Our target was a DGC domain protein from Methanomicrobiales: MAFTVVACSGISSTGKLTAQTGTALLHRCGGQIEACVGARAAALEDAVRHADRILILDGCEDCCGMKKVRALGVEPDLHVVATACGIKKRGMDDPQYAEIECLAAAVRAAMGECRK

We started from this antibody Fv: VH: EVQLVESGAEVKKPGASVKVSCKASGYTFTDYFMHWVRQAPGQRLEWMGWIYPALGTTKYSQKFQDRVTITRDTSASTAYMELSSLRSEDTAIYYCARRPEFYRGGVVYYSRGVLGYWGQGTLVTVSS VL: QSALTQPASVSGSPGQSITISCTGTSSNVGYGDFVSWFQQHPGKAPKLMLYDVSKRPSGVSSRFSGSKSGNTASLTISGLQAEDEADYYCSSSTRNRDIVFGGGTKLTVL

This is the structural model for those sequences.
Amino acid sequence: MAFTVVACSGISSTGKLTAQTGTALLHRCGGQIEACVGARAAALEDAVRHADRILILDGCEDCCGMKKVRALGVEPDLHVVATACGIKKRGMDDPQYAEIECLAAAVRAAMGECRK
Amino acid sequence: EVQLVESGAEVKKPGASVKVSCKASGYTFTDYFMHWVRQAPGQRLEWMGWIYPALGTTKYSQKFQDRVTITRDTSASTAYMELSSLRSEDTAIYYCARRPEFYRGGVVYYSRGVLGYWGQGTLVTVSS
Amino acid sequence: QSALTQPASVSGSPGQSITISCTGTSSNVGYGDFVSWFQQHPGKAPKLMLYDVSKRPSGVSSRFSGSKSGNTASLTISGLQAEDEADYYCSSSTRNRDIVFGGGTKLTVL
Repeated sequence: MAFTVVACSGISSTGKLTAQTGTALLHRCGGQIEACVGARAAALEDAVRHADRILILDGCEDCCGMKKVRALGVEPDLHVVATACGIKKRGMDDPQYAEIECLAAAVRAAMGECRK
Repeated sequence: EVQLVESGAEVKKPGASVKVSCKASGYTFTDYFMHWVRQAPGQRLEWMGWIYPALGTTKYSQKFQDRVTITRDTSASTAYMELSSLRSEDTAIYYCARRPEFYRGGVVYYSRGVLGYWGQGTLVTVSS
Repeated sequence: QSALTQPASVSGSPGQSITISCTGTSSNVGYGDFVSWFQQHPGKAPKLMLYDVSKRPSGVSSRFSGSKSGNTASLTISGLQAEDEADYYCSSSTRNRDIVFGGGTKLTVL
């Protein structure tokens, strides 16, 4: 019943944002999130195939995390795109704390309650 | 706007094969799995399998894996389901189907195991 | 291979409420909240009425509601109308991400 987060993890600002937000969520929401894995990580296939629920955290409309998971023969359960949540691409700038909090809030709303 | 249009009804003899087509429009064909589901008269729906059109990879239900082949033609935005060694109990309506997407506050939500867009169905009759 | 268990038929009068059950196992209905309900009129493709146990797609009347307890999901139709007369199927994702359907329930509106 817990989610495995797959973060796009690209080098763009929104790609970096997904990786940092996924890590923050794993530490804050351990009851609802059991793992966070990068879309390019060697462990991706094993994590995805054994996950009960999969949340894709993509930085932009390229949807690289979603594409990687579909290539493994899995249709994920939730898809959050940072730019669709109002976060703007800023080239390759580092993520801001406010952006991480904004994206984390969007993910928590999508999953329901995760404050326990 | 999403439309799935299937090929016409077929009549086959036992031992033959049938190939049903499903032409997709209104979305990027390669972005979504295409599922096949059948329904014998008065019977429950049975999931047969899926194809991921971008790669041509498939998964088949164990019941059908020895007789079903699902393929696609990406240039035609069309999926195909072929069932071989037909028997009278294969008389059914065959549907193609796709998962829906849902939006909530900027989140694209997909529900696990949900089929929201359906073809009109193809009746395959297997009789002597 | 295992079908979800639904009653074969249910009936009700216009304006009443009816409930259709869908019973599976801990490997499907009891595993997560991945239950859908479909309405099927004769000669038509199934129409998605509910997903994730209780959520309605856009365009589906609020008269359709759903719930789940343990291995049993339920569809409730309130304010029954003549056009609700149809077959109703539940489905569930399995632990292996297969899809399993119920045997179907014929709803008759008297």

The site centred on target residues 70 to 81, running from a helix through a loop into a strand. VH Phe33 lay against the helix end and loop, CDR-H3 ran alongside the strand, and VH Arg99 and VL Arg97 met the target's acidic Glu75 and Asp77. Numbering is sequential along each chain. Every structure and binding change here was predicted by computer, and none was measured.

## Round 1

With VH Y32F and T57I, the binder was predicted to be tighter than the starting design. Position 32 made no steady contact either way, while Ile57, in CDR-H2, newly rested against target Ala71. That hydrophobic contact may have helped, though neither substitution was tested alone. Both were carried forward.

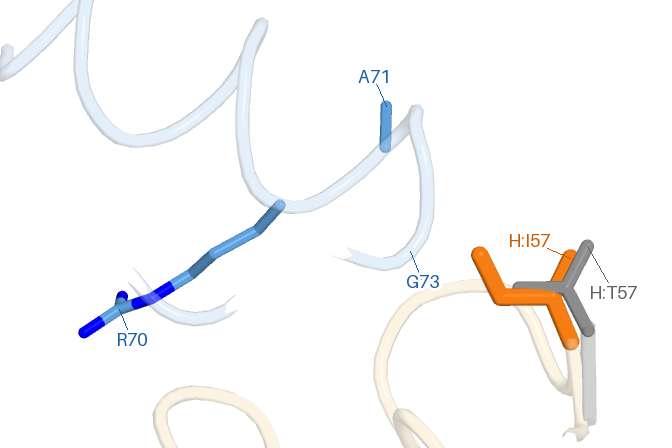
VH T57I, with the old side chain gray, the new one orange, and target Arg70, Ala71 and Gly73 blue. The close-ups each come from a single predicted structure, whose polar contacts are dashed; the discussion ignores those that don't recur across predictions.

## Round 2

Introduced together, VH S111D and VL R97Y were a setback for predicted binding. VH position 111 had no lasting contact before or after. VL Tyr97 still touched target Val74, but lost arginine's salt bridge to Asp77 and hydrogen bond to the Glu75 backbone. Losing positive charge beside those acids was a plausible cost.

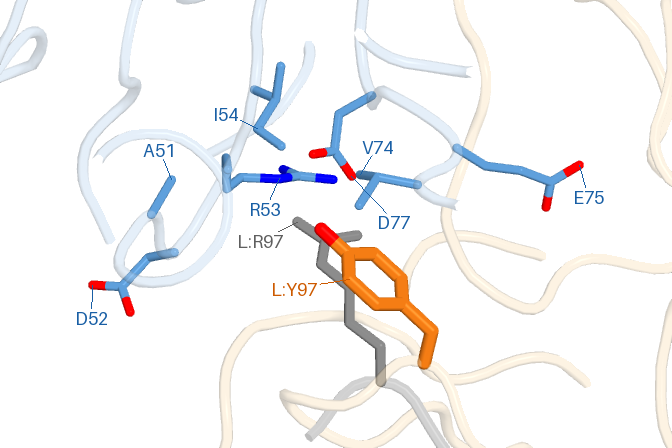
VL R97Y with target residues including Val74, Glu75 and Asp77.

## Round 3

Here's the takeaway for VH Y52M and Y110R: predicted binding deteriorated sharply. Tyr52 had leaned on target Arg70, and Tyr110 on Met66 and Asp77. Two aromatic rings went at once, and the variant could not be placed reliably, so the cause stayed open.

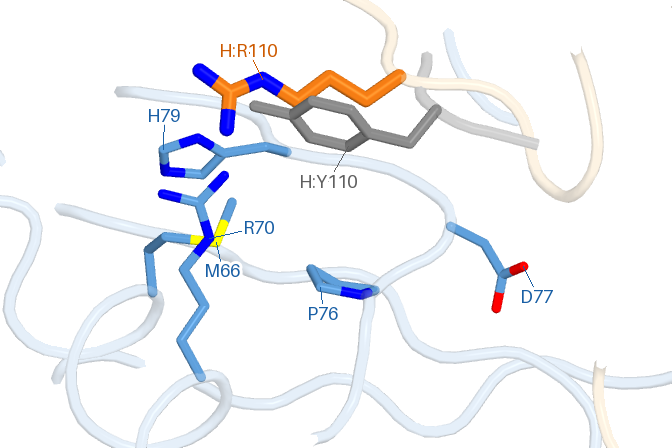
VH Y110R with target Met66, Arg70, Pro76, Asp77 and His79.

## Round 4

The modelled complex with VH R112N held less tightly than the running best. This CDR-H3 arginine had hydrogen-bonded to the target's Asp52 backbone. The shorter asparagine bonded to Asp77 instead, and VL Arg97 lost its bond to the target's Glu75 backbone. Apparently the new contact did not repay those losses.

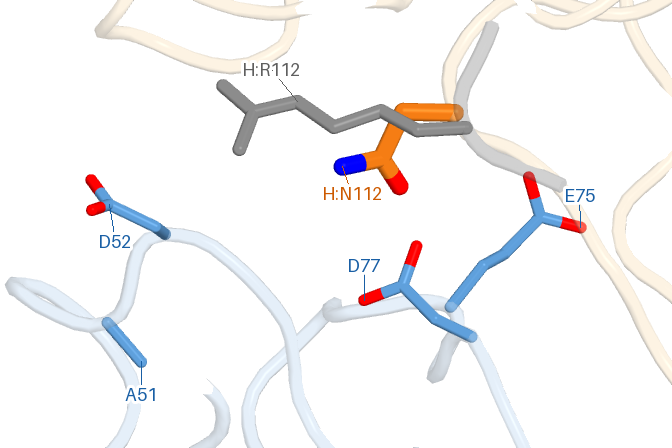
VH R112N with target Ala51, Asp52, Glu75 and Asp77.

## Round 5

VH D31Y with R99W: computed binding fell far below the running best. Asp31 had bonded to target Arg70 through its backbone. Arg99 had made a salt bridge to target Asp77 and hydrogen bonds to the Glu75 and Pro76 backbones. A bulky, neutral tryptophan probably could not replace that network, but no dependable structure emerged to check.

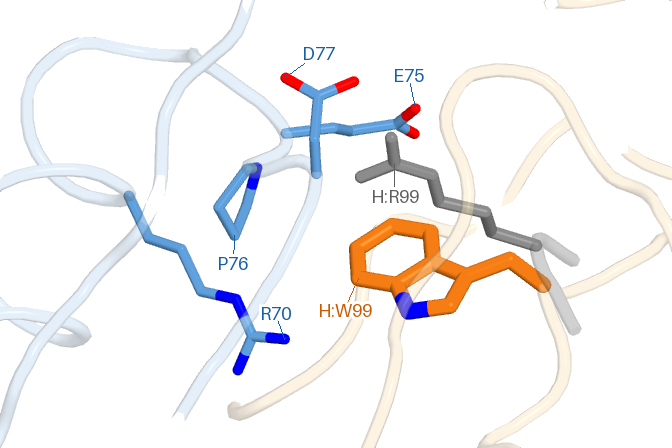
VH R99W with target Arg70, Glu75, Pro76 and Asp77.

## Round 6

VH Y110D left the binder likely looser than the running best, according to the prediction. Tyrosine had covered target Met66 and Asp77 and paired backbones with Asp77. Aspartate only grazed that surface, and VH Arg99 lost its bonds to the target backbone. A small acid seemed ill suited beside a methionine and another acid.

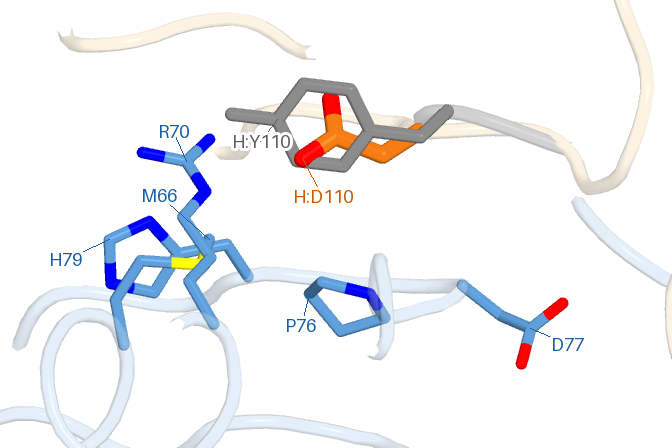
VH Y110D with target Met66, Arg70, Pro76, Asp77 and His79.

## Round 7

Introduced into this binder, VH F33P and the reversion I57T were a large setback for predicted binding. Phe33, in CDR-H1, had spanned target Arg70, Gly73, Val74 and Glu75, whereas proline reached only Glu75. Thr57 merely brushed target Ala71, and VH His35 and Arg99 lost hydrogen bonds to the target loop. Either substitution could have contributed.

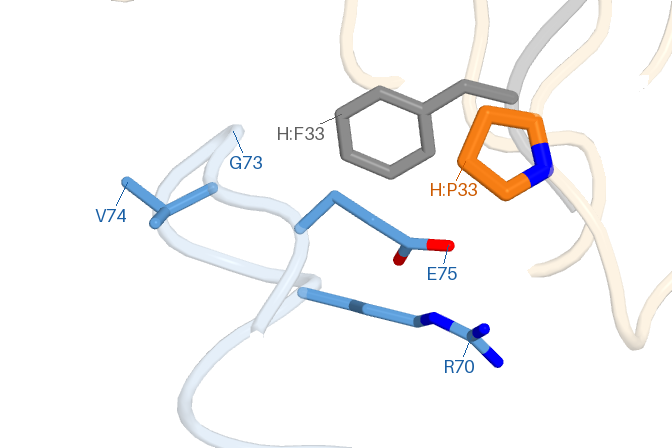
VH F33P with target Arg70, Gly73, Val74 and Glu75.

## Round 8

The takeaway for VH R104E was that predicted binding held about steady. This CDR-H3 arginine had no persistent contact, and glutamate only skimmed target Ala109, which may be why reversing the charge mattered little. Arg104 stayed.

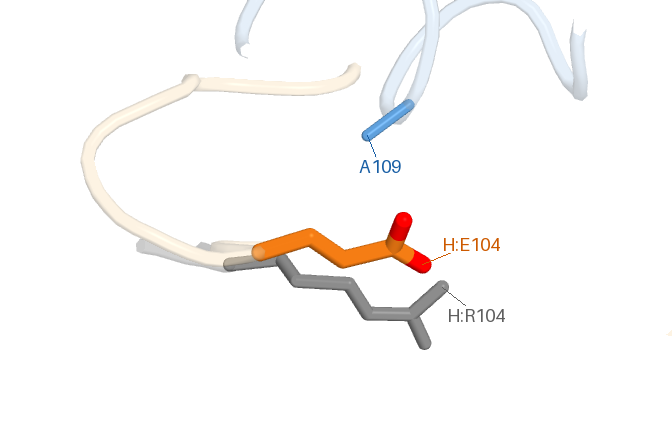
VH R104E with target Ala109.

## Round 9

The VH F33L variant was computed to bind far less tightly than the running best. Like proline, leucine kept target Glu75 but lost Arg70, Gly73 and Val74. This time the substitution stood alone, suggesting that hydrophobicity was not enough and that the broad, flat ring mattered.

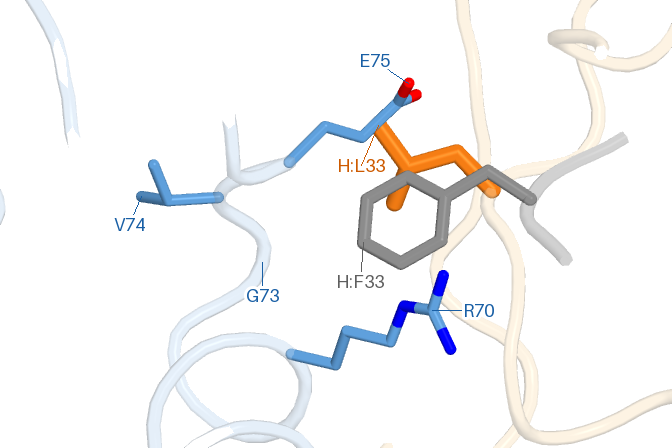
VH F33L with target Arg70, Gly73, Val74 and Glu75.

## Round 10

VH D31N with R99S: predicted binding deteriorated steeply, and the variant's placement was uncertain. Asparagine could in principle keep position 31's backbone bond to target Arg70. Serine had neither the reach nor the charge that Arg99 brought to the acidic loop, making it the likelier culprit, though the pair could not prove that.

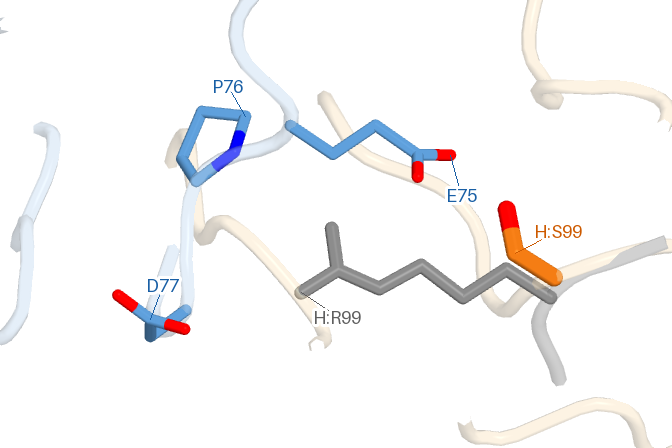
VH R99S, laid onto the earlier design's pose, with target Glu75, Pro76 and Asp77.

## Round 11

With VL N28D, the binder was expected to be on par with the running best. Neither residue at this CDR-L1 position steadily touched the target. Elsewhere, VH Arg104 came against target Glu113 without evident benefit, and the substitution was not kept.

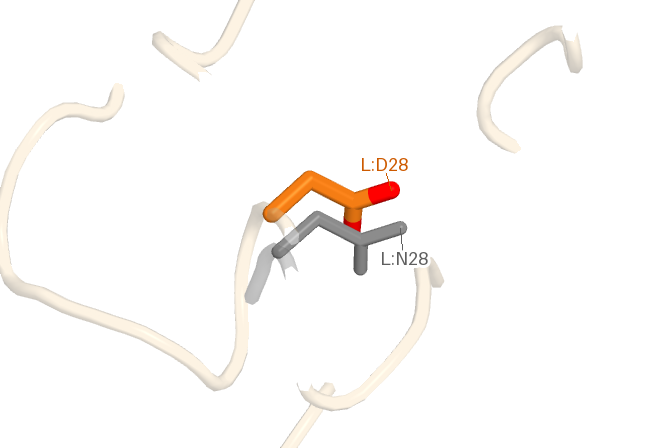
VL N28D, with no target residue close enough to draw.

## Round 12

Introduced on its own, VH S111P was a large improvement for predicted binding and gave us a new running best. Neither serine nor proline held a target contact, so direct contacts did not explain it. Proline restricts the backbone, and it may have steadied CDR-H3 between Tyr110 and Arg112, both of which engaged the target.

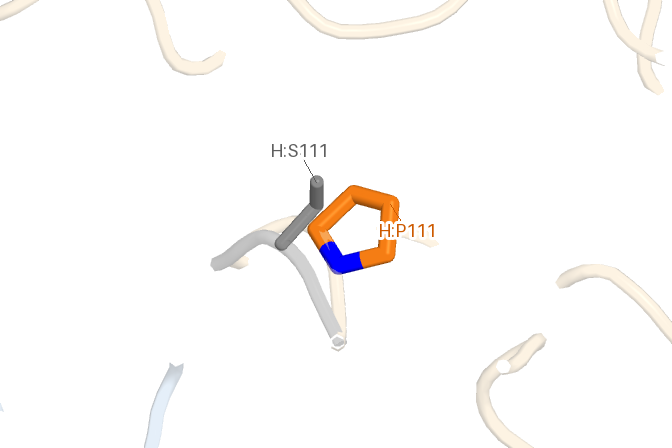
VH S111P, with no target residue near enough to show.

## Round 13

Here's the takeaway for VH R99N: predicted binding dropped sharply. In the running best, Arg99 formed salt bridges to both target Glu75 and Asp77 while hydrogen-bonding to the loop's backbone. The variant yielded no trustworthy structure, but this lone substitution pinned the loss on position 99, probably through its missing length and charge.

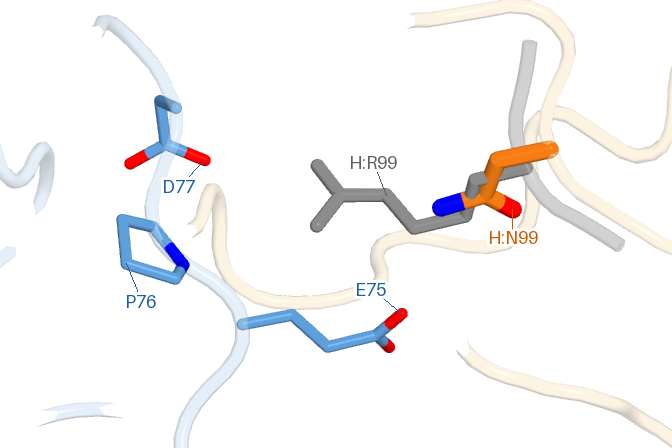
VH R99N, laid onto the earlier design's pose, with target Glu75, Pro76 and Asp77.

## Round 14

The modelled complex with VH F33V and Y110W held far less tightly than the running best. Trp110 kept the backbone pairing with target Asp77 and spread onto Met66, Pro76 and His79. Val33, however, contacted only target Glu75, and VH His35, Trp50 and Ile57 lost contacts. That echoed the earlier losses of Phe33, leaving tryptophan's own effect unknown.

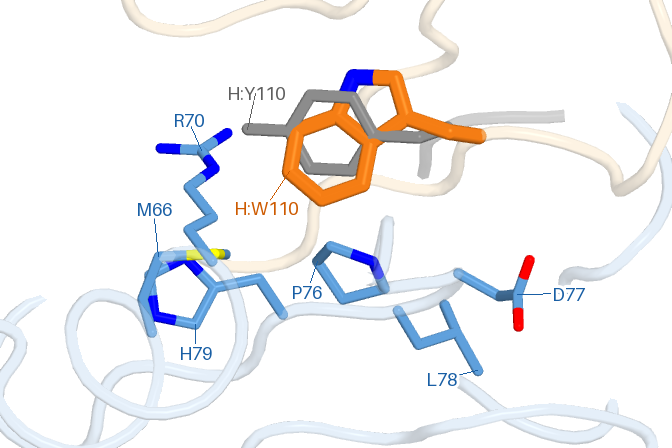
VH Y110W with target residues including Met66, Pro76, Asp77 and His79.

## Round 15

VH R112M with VL G32D: computed binding deteriorated. VL Asp32 gained a salt bridge to target Arg53, but VH Met112 gave up the hydrogen bond to the target's Asp52 backbone, and VH Arg99 lost its bridge to Asp77. As in round 4, new polar contacts seemed not to make up for removing Arg112.

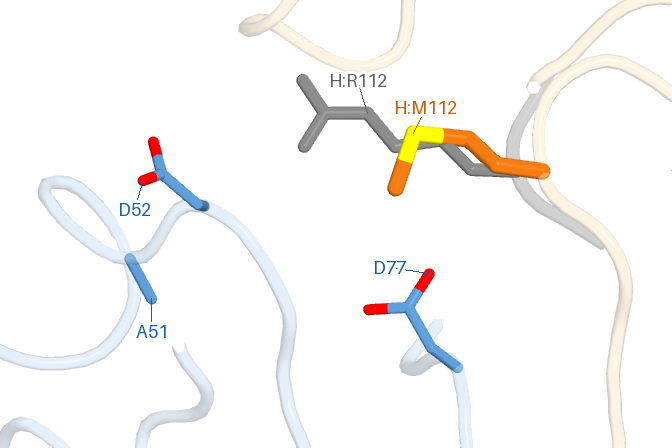
VH R112M with target Ala51, Asp52 and Asp77.

## Round 16

With VH D31S, predicted binding was about level with the running best. Serine kept the hydrogen bond to target Arg70, presumably because a bond made through the backbone asks little of the side chain. Asp31 was retained.

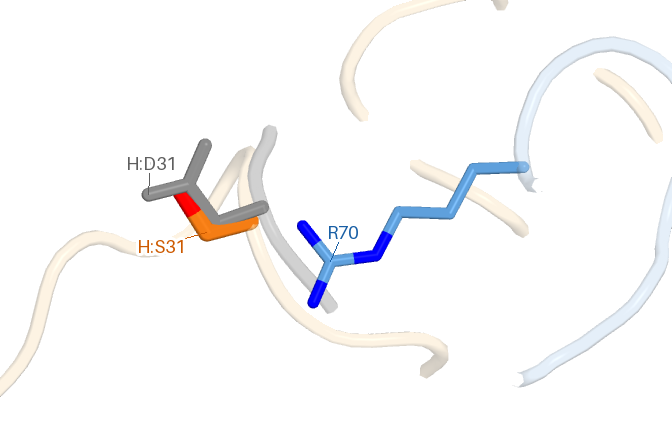
VH D31S with target Arg70.

## The design and its target

The overall best came from round 12 and carried VH Y32F, T57I and S111P. It was predicted to bind far better than the start, with a confidently modelled interface.

Its sequence was: VH: EVQLVESGAEVKKPGASVKVSCKASGYTFTDFFMHWVRQAPGQRLEWMGWIYPALGITKYSQKFQDRVTITRDTSASTAYMELSSLRSEDTAIYYCARRPEFYRGGVVYYPRGVLGYWGQGTLVTVSS VL: QSALTQPASVSGSPGQSITISCTGTSSNVGYGDFVSWFQQHPGKAPKLMLYDVSKRPSGVSSRFSGSKSGNTASLTISGLQAEDEADYYCSSSTRNRDIVFGGGTKLTVL

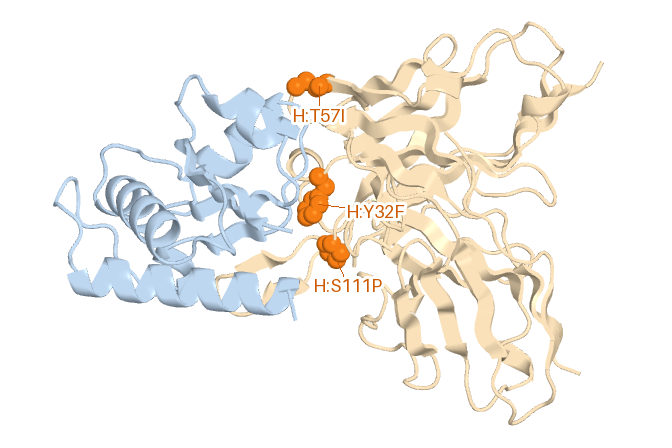
The whole final complex, with the target pale blue, the binder pale orange and side chains that differ from the start as orange spheres.

So what did this target want? The predictions favored long, positive hydrogen-bond donors facing its acidic loops: VH Arg99 at Glu75 and Asp77, VH Arg112 at the Asp52 backbone and, less certainly, VL Arg97 at Asp77. They also favored aromatic rings, with VH Phe33 across target Arg70 and Gly73 to Glu75, and VH Tyr110 over Asp77.

Around that core, they favored proline at VH 111, in a CDR-H3 paired backbone to backbone with the target strand, and VH Phe32 and Ile57 as a pair. VH 31, VH 104 and VL 28 each tolerated the one substitution tested alone there. The things to avoid were a smaller aliphatic residue at VH 33, an acid at VH 110, and neutral replacements for those three arginines, even when new contacts appeared in exchange.